# A minibinder at the strand edges of ribonuclease E/G

An arginine on a loop of ribonuclease E/G marks one end of the site studied here, a positive charge beside a largely hydrophobic stretch of β-strands. The target protein comes from Gammaproteobacteria, and the binder is a 78-residue miniprotein. Binding is never measured here: every structure and every effect is a computed prediction.

Target sequence: AFVGHRNLDDTIFNTNIEATQAIARQLRLRNLGGIIIIDFIDMNNEDHRRRVLHSLEQALSKDRVKTSVNGFSALGLVEMTRKRTRESIEHVLCNECSTCHGR

Starting binder: QKKKTGIIVIDADDDDEFEEALESLKEMLEEAKRSGDGGLSLLRAIARALKLLAKRTGSEDIKEAAKETIEKIRKILQ

Predicted complex (target, then binder):
């Protein structure tokens, strides 16, 4: 019923909140920089989108490397940059989970 | 039904590195074309990555190549 609908929306929201923390941690641990595009799980609630974005900004504020978040694009993708502090062999990394798998 | 969060990182800051990133994104496009339903979300992310790369490069050749690749993606998505 409507409780099940609310639980699904909240589950998606909580999953995206957890992803913001995991993304920020992985960027630091693997020292990833440059242009970063994040495709969160689709959210129907504008307040949830704002709160996920805020959570990402909060998690990144702890990073000693300069970051900048542009917010959600028209396509629903979050765009950000993080200052590069080392050169990498791979110039494009793609991961379909909450961690930065690959390189 | 849940989707996984995806992320693309373009780790580049000069035109030689942008050209290599462009080639990697083109390779990712070819792989995504074979992926079915999951590939459509990735195609949109690749197109956005290319647009941002085009905005950052000083090379007109790289900008043009990125725009051509974006157009190919748009045709696939229609």
């Amino acid at each position: 019923a409507f409780v099940g609908h609310r639980n699904l929306d909240d589950t998606i929201f909580n999953t995206n909140i957890e992803a913001t923390q995991a993304i920020a941690r992985q960027l630091r641990l693997r020292n990833l920089g440059g242009i970063i595009i994040i495709d969160f799980i689709d959210m129907n609630n504008e307040d949830h989108r704002r709160r996920v974005l805020h959570s990402l900004e909060q998690a990144l504020s702890k990073d000693r490397v300069k970051t900048s978040v542009n917010g959600f694009s028209a396509l629903g993708l979050v765009e950000m940059t993080r200052k590069r502090t080392r050169e990498s062999i791979e110039h494009v990394l793609c991961n379909e989970c909450s961690t930065c798998h690959g390189r | 039904q849940k989707k996984k969060t995806g992320i693309i990182v373009i780790d580049a800051d000069d035109d030689d590195e942008f050209e290599e990133a462009l080639e990697s994104l083109k390779e990712m496009l070819e792989e995504a074309k074979r992926s079915g339903d999951g590939g459509l979300s990735l195609l949109r992310a690749i197109a956005r990555a290319l647009k941002l790369l085009a905005k950052r490069t000083g090379s007109e050749d790289i900008k043009e190549a990125a725009k051509e690749t974006i157009e190919k993606i748009r045709k696939i998505l229609q």

The arginine is target R84, which initially forms salt bridges with binder D11, D13 and E17. Binder residues 6 to 10 form a strand that pairs with target I35, I37 and D39 on one side and L93 and N95 on the other. The binder's first helix lies against target H91 and C94, and its second against target I35, I37, L77 and E79. Each candidate carries substitutions in the binder and is compared with the reference, the best design up to that point.

## The binder strand and the loop before it

Candidate 1 combines I8→V, L25→F and M28→L. Binder I8 pairs through its backbone with target I37, M28 rests on target C94, and L25 has no stable target contact. The combination is predicted to impair binding severely. No reliable pose emerges, so the contacts cannot explain the loss, although reshaping three hydrophobic residues may disturb the binder's core.

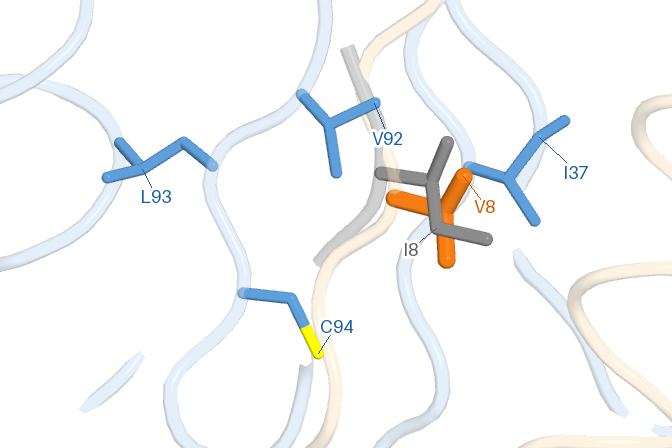
I8→V near target I37 and V92 to C94, with the old side chain in gray, the new one in orange and target residues in blue. The close-ups each come from a single predicted structure, whose polar contacts are dashed; only those that persist from model to model count as bonds in the text.

Candidate 2 makes I8→E at the same backbone-paired position and A12→D, where the alanine only grazes target R84. A large drop in affinity is expected. Again the binder cannot be placed with confidence. Burying a charge in hydrophobic surroundings is costly, but either acid could be responsible.

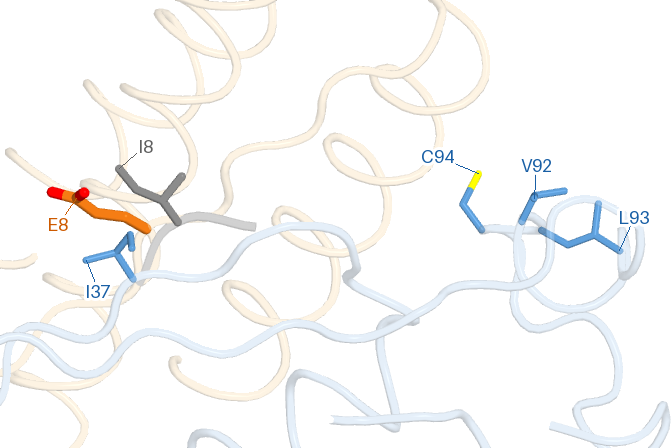
I8→E beside target I37, V92, L93 and C94.

Candidate 3 carries T5→V alone. The threonine lies against target F40 and makes a backbone hydrogen bond with target C97. This substitution is predicted to improve binding, and the candidate becomes the reference. Valine contacts target A19, F40 and I41, though the C97 bond is absent from this model. It has nearly the shape of threonine, with a methyl in place of the hydroxyl, which probably suits this nonpolar patch.

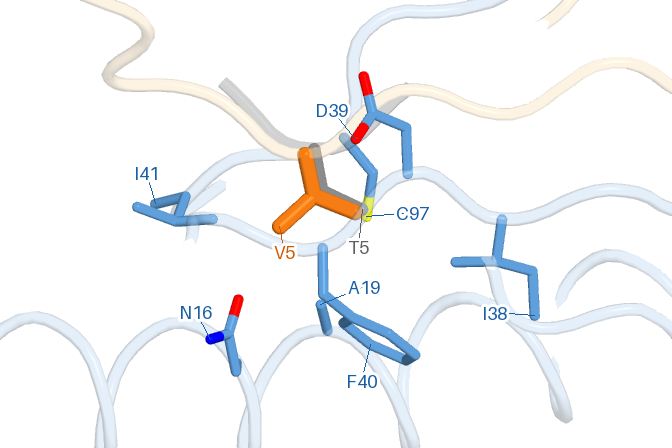
T5→V among target A19, F40, I41 and C97.

In candidate 4, G6→K and I8→L alter residues whose backbones pair with target D39 and I37, respectively. The pair is predicted to be neutral and is not retained. Both backbone bonds survive, K6 reaches target E96 and L8 meets target C94, while binder I7 loses contact with target I23. These gains and losses may cancel.

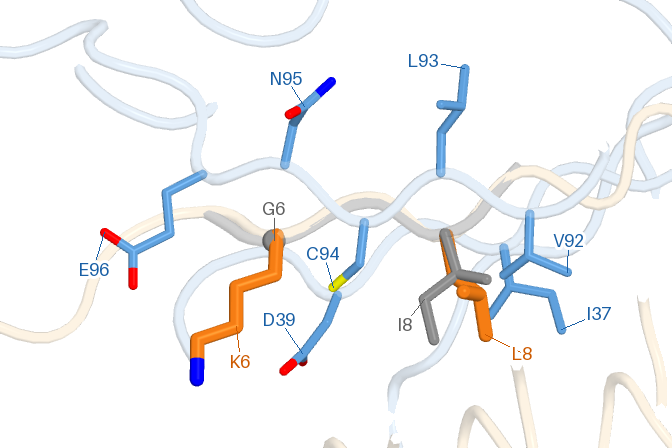
G6→K and I8→L with target I37, D39, C94 and E96.

Candidate 5 tests I8→L by itself, at the residue paired with target I37. It is expected to reduce affinity. The backbone bond remains, but the pose shifts: binder I7 no longer leans on target N95, and binder D11 and E20 lose interactions with target H91. In this background, moving the side chain's branch point seems to change how the whole strand sits.

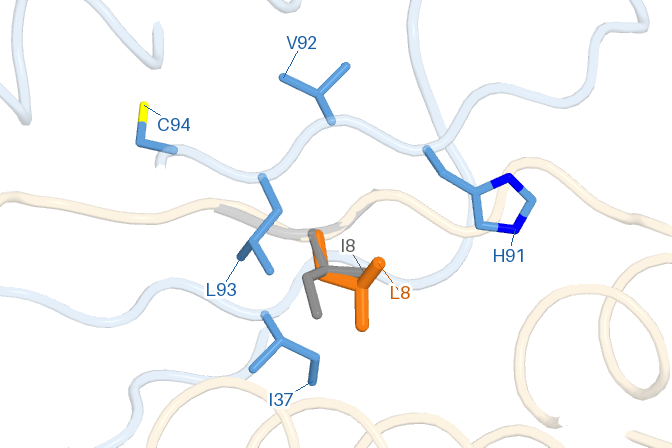
I8→L next to target I37 and H91 to C94.

## The second helix and the arginine loop

Candidate 6 introduces L52→M, replacing a leucine that lies on target I35 and I37. The predicted effect on binding is neutral, and leucine stays. Methionine keeps I35 and exchanges I37 for target E79, apparently an even trade.

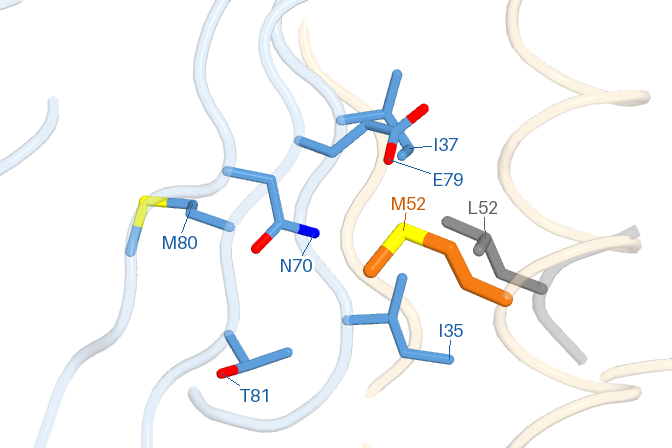
L52→M facing target I35, I37, E79 and M80.

Candidate 7 makes D11→T. The aspartate forms a salt bridge with target R84, touches target S88 and H91, and hydrogen-bonds with H91 through the backbone. The change is predicted to be deleterious. Threonine contacts target G33 and bonds to the backbone of target E90 and H91, but the salt bridge is gone, as is the packing of binder I7 on target N95. A hydroxyl is probably a poor replacement for a carboxylate beside the arginine.

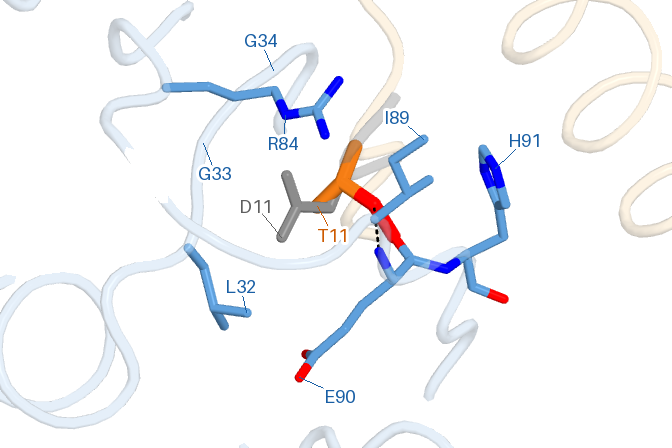
D11→T near target G33, R84, E90 and H91.

Candidate 8 brings together D13→E, D14→T and R48→S. Binder D13 is salt-bridged to target R84, and D14 makes no lasting contact. Binder R48 lies across target I37, L77 and E79, with a salt bridge to the last. The set is expected to enhance affinity, and all three substitutions enter the reference. E13 still rests against R84, T14 remains free, and S48 touches I37 while hydrogen-bonding to E79. Both salt bridges disappear from this model, so the contacts do not readily explain the gain. A smaller residue at 48 may let the helix settle more comfortably, but no single substitution can be credited.

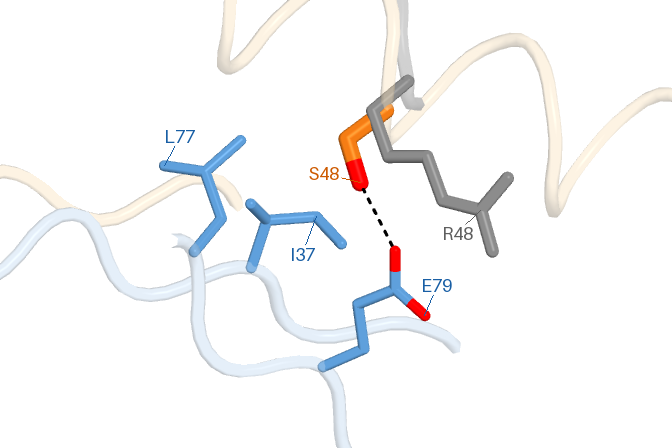
R48→S opposite target I37, L77 and E79.

Candidate 9 combines I10→M, E13→N and E20→K. Binder I10 pairs with and packs against target I35, E13 lies on target R84, and E20 hydrogen-bonds to target H91. Together they are predicted to be strongly deleterious. M10 preserves the I35 contacts, but N13 and K20 disengage, and the backbone bonds from binder V5 and I7 to target C97 and N95 are lost. Removing two acids and adding a lysine plausibly weakens the attraction to the region around R84 and H91.

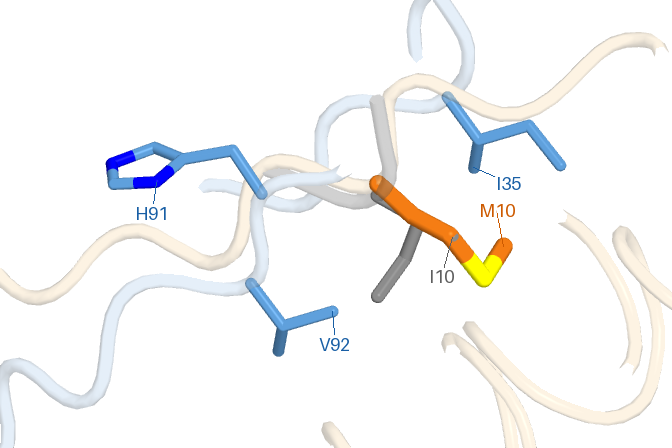
I10→M beside target I35, H91 and V92.

## Along and around the paired strands

Candidate 10 enlarges three residues through G6→R, V9→W and A45→L. Binder G6 pairs with target D39, while V9 pairs with target L93 and touches target L32 and I36. Binder A45 only brushes target I37 and L77. The model predicts that binding is greatly impaired. R6 keeps its backbone bond and L45 gains contact with target I37, D39 and L77, but W9 loses the bond to L93, and binder I7 comes away from target I36 and N95. Tryptophan may be too bulky for the paired strands, although it is not tested alone.

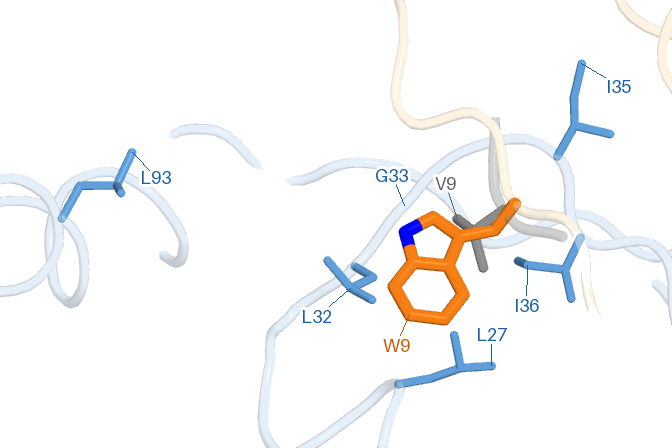
V9→W among target L32, I35, I36 and L93.

Candidate 11 makes K2→H near the binder's N-terminus, where the lysine lies against target D39 and hydrogen-bonds to its backbone. Affinity is expected to fall. Histidine finds no stable partner, perhaps because it is shorter and mostly uncharged.

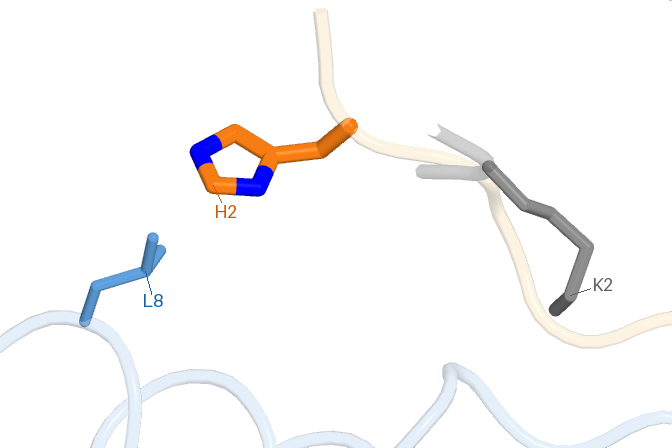
K2→H near target L8, with the old binder superimposed on the new pose.

Candidate 12 joins I8→L and L52→M. Binder I8 pairs with target I37, and L52 now lies on target I35 and E79. The pair is predicted to be beneficial and is carried into the reference. L8 keeps the backbone bond, and M52 extends its contacts to target M80, a reach its flexible side chain may allow. Neither substitution helps alone in the earlier background, so the benefit probably depends on their combination or on the changes inherited from candidate 8.

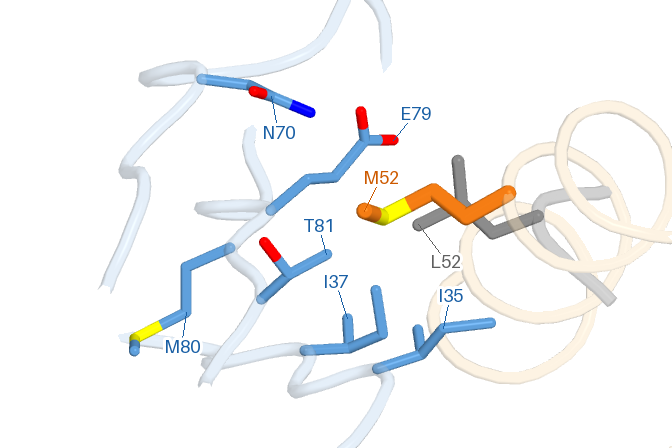
L52→M with target I35, I37, E79 and M80.

Candidate 13 carries only A12→M, at an alanine in light contact with target G33, G34 and R84. It is expected to reduce affinity sharply. Methionine lies on target I35, which binder I10 ceases to pack against, and binder V9 gains a backbone bond to target V92. The larger side chain may crowd the end of the strand and alter its pairing.

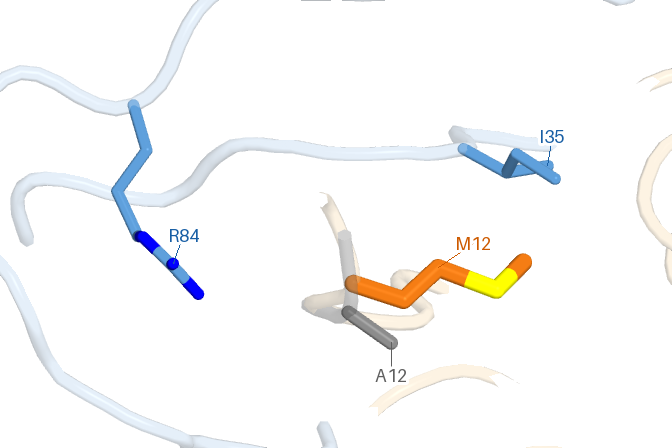
A12→M near target I35 and R84.

Candidate 14 changes the same lightly engaged alanine with A12→D and adds M52→L, replacing the methionine that spans target I35, E79 and M80. The predicted result is strongly deleterious. D12 also takes over from binder I10 against I35, and L52 falls short of M80. The two effects cannot be separated, but every candidate that enlarges residue 12 fares poorly, suggesting that room there is limited.

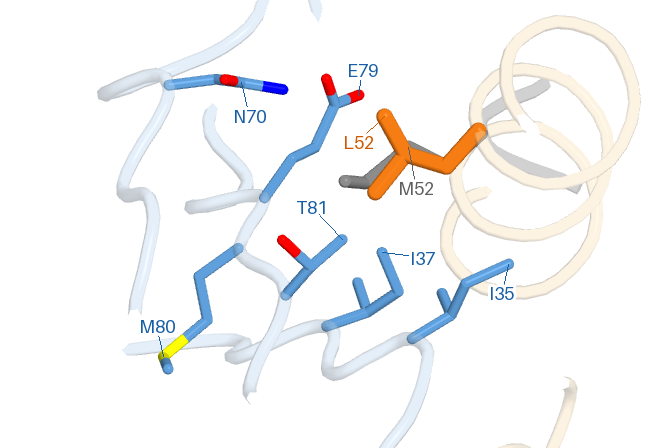
M52→L facing target I35, I37, E79 and M80.

## The helical faces and their strand neighbours

Candidate 15 comprises I10→V, A21→I and M28→F. Binder I10 packs against target I35 and V92, A21 grazes target H91 and V92, and M28 rests on target V92 and C94. These substitutions are predicted to impair binding. V10 retains only its backbone bond to I35, and neither I21 nor F28 holds a target contact. The branched and aromatic replacements may fit poorly between the first helix and the target strand.

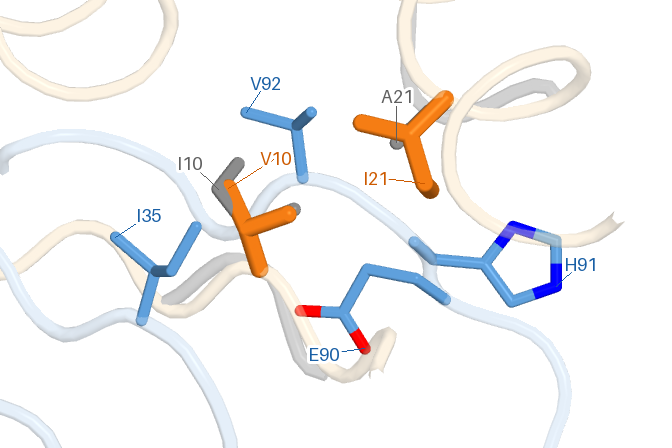
I10→V and A21→I near target I35, H91 and V92.

Candidate 16 makes E17→F and E31→Q. Binder E17 forms a salt bridge with target R84 and touches target H91, whereas E31 has no regular partner. Reduced affinity is expected. Neither new residue engages the target, and binder A12 replaces I10 against target I35. The lost salt bridge is the likelier cause, although the two substitutions are not separated.

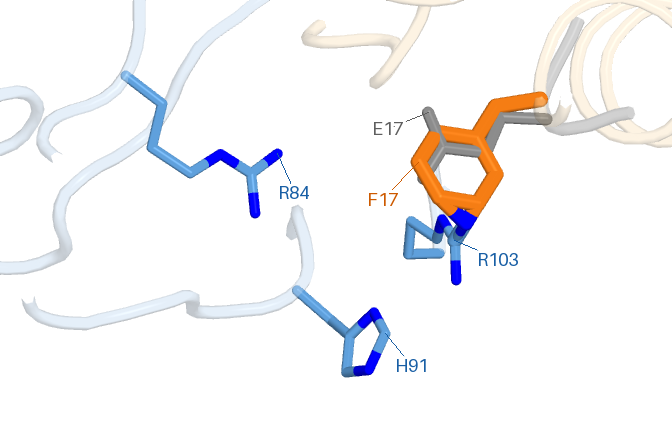
E17→F near target R84, H91 and R103.

Candidate 17 combines L8→I, E13→Q and M52→S. Binder L8 pairs with target I37, E13 lies on target R84 and bonds to its backbone, and M52 covers target I35, E79 and M80. The combination is predicted to impair binding substantially. I8 keeps its pairing, but Q13 loses the hydrogen bond. S52 touches I35 and bonds to E79, while binder S48 and K51 lose their polar links to that glutamate. Lost hydrophobic cover and a lost negative charge could both contribute.

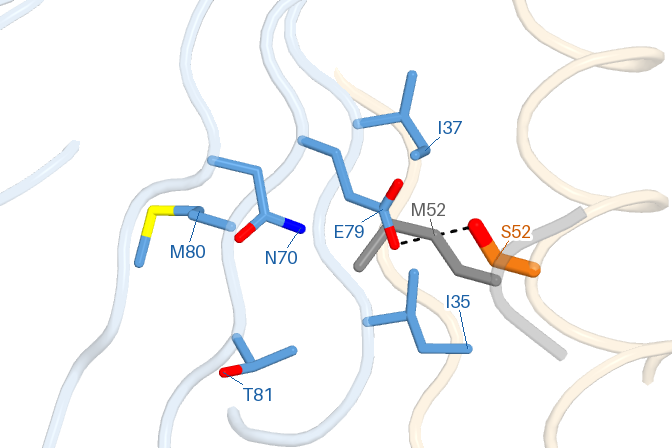
M52→S opposite target I35, I37, E79 and M80.

Candidate 18 introduces L25→H, A49→L and R56→H. Binder L25 rests on target V92, A49 just reaches target I35 and I37, and R56 lies against I35. A severe loss of affinity is expected. With no dependable pose, the cause is uncertain, though a polar ring at 25 or extra bulk at 49 could upset the packing of the helices.

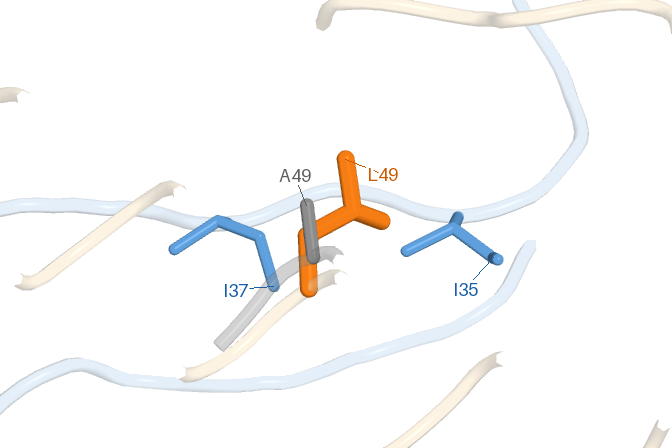
A49→L near target I35 and I37, with the variant superimposed on the earlier design's pose.

Candidate 19 pairs K4→S with I10→V. Binder K4 only skims target D39, I41 and E96, while I10 pairs with target I35 and packs against I35 and V92. Binding is predicted to be essentially unchanged, and the reference stands. S4 remains peripheral, and V10 keeps the backbone bond without the side-chain packing. That packing therefore seems dispensable, which points toward A21→I or M28→F as the problem in candidate 15.

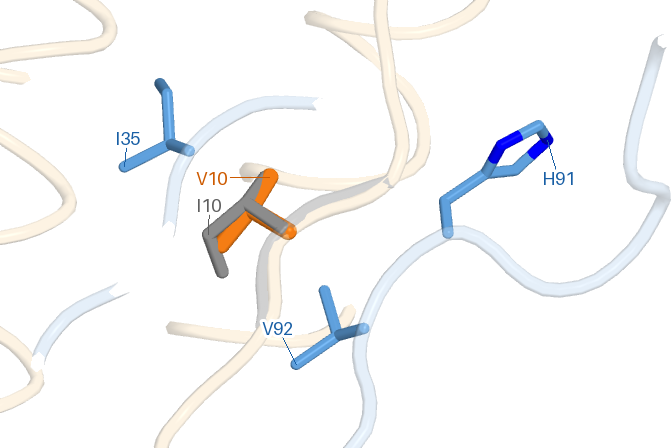
I10→V beside target I35, H91 and V92.

## The assembled interface

The best design overall is candidate 12, which carries T5→V, I8→L, D13→E, D14→T, R48→S and L52→M. It is predicted to bind far better than the starting binder, and its interface is modelled with confidence.

Final binder: QKKKVGILVIDAETDDEFEEALESLKEMLEEAKRSGDGGLSLLRAIASALKMLAKRTGSEDIKEAAKETIEKIRKILQ

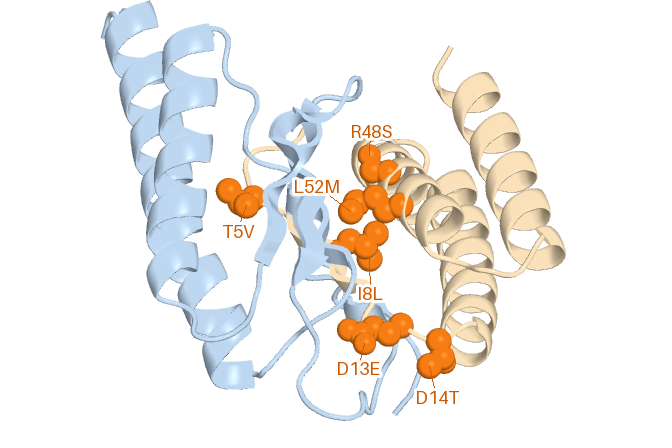
The final complex, with the target in pale blue, the binder in pale orange and the side chains that differ from the start as orange spheres.

The predictions favor a binder strand whose backbone at positions 6 to 10 pairs with target I35, I37, D39, L93 and N95. Its side chains are best kept aliphatic from 7 to 10, with leucine at 8 favored only in the company of methionine at 52. Before the strand, valine at binder position 5 suits target A19, F40 and I41, and lysine at 2 reaches target D39.

Around target R84 and H91, the predictions favor acids at binder positions 11, 13, 17 and 20, with the most direct evidence for D11. Binder L25 and M28 supply hydrophobic cover for target V92 and C94. On the second helix, M52 spans target I35, E79 and M80, while S48 and K51 give E79 polar partners.

The changes to avoid, by these predictions, are enlarging binder A12 and stripping negative charge from the face that meets target R84. A charge at binder position 8 and added bulk at 9, 21, 28 or 49 are also suspect, though each is seen only in combination. New side-chain contacts appear to be worth little when they disturb the pairing of the strands.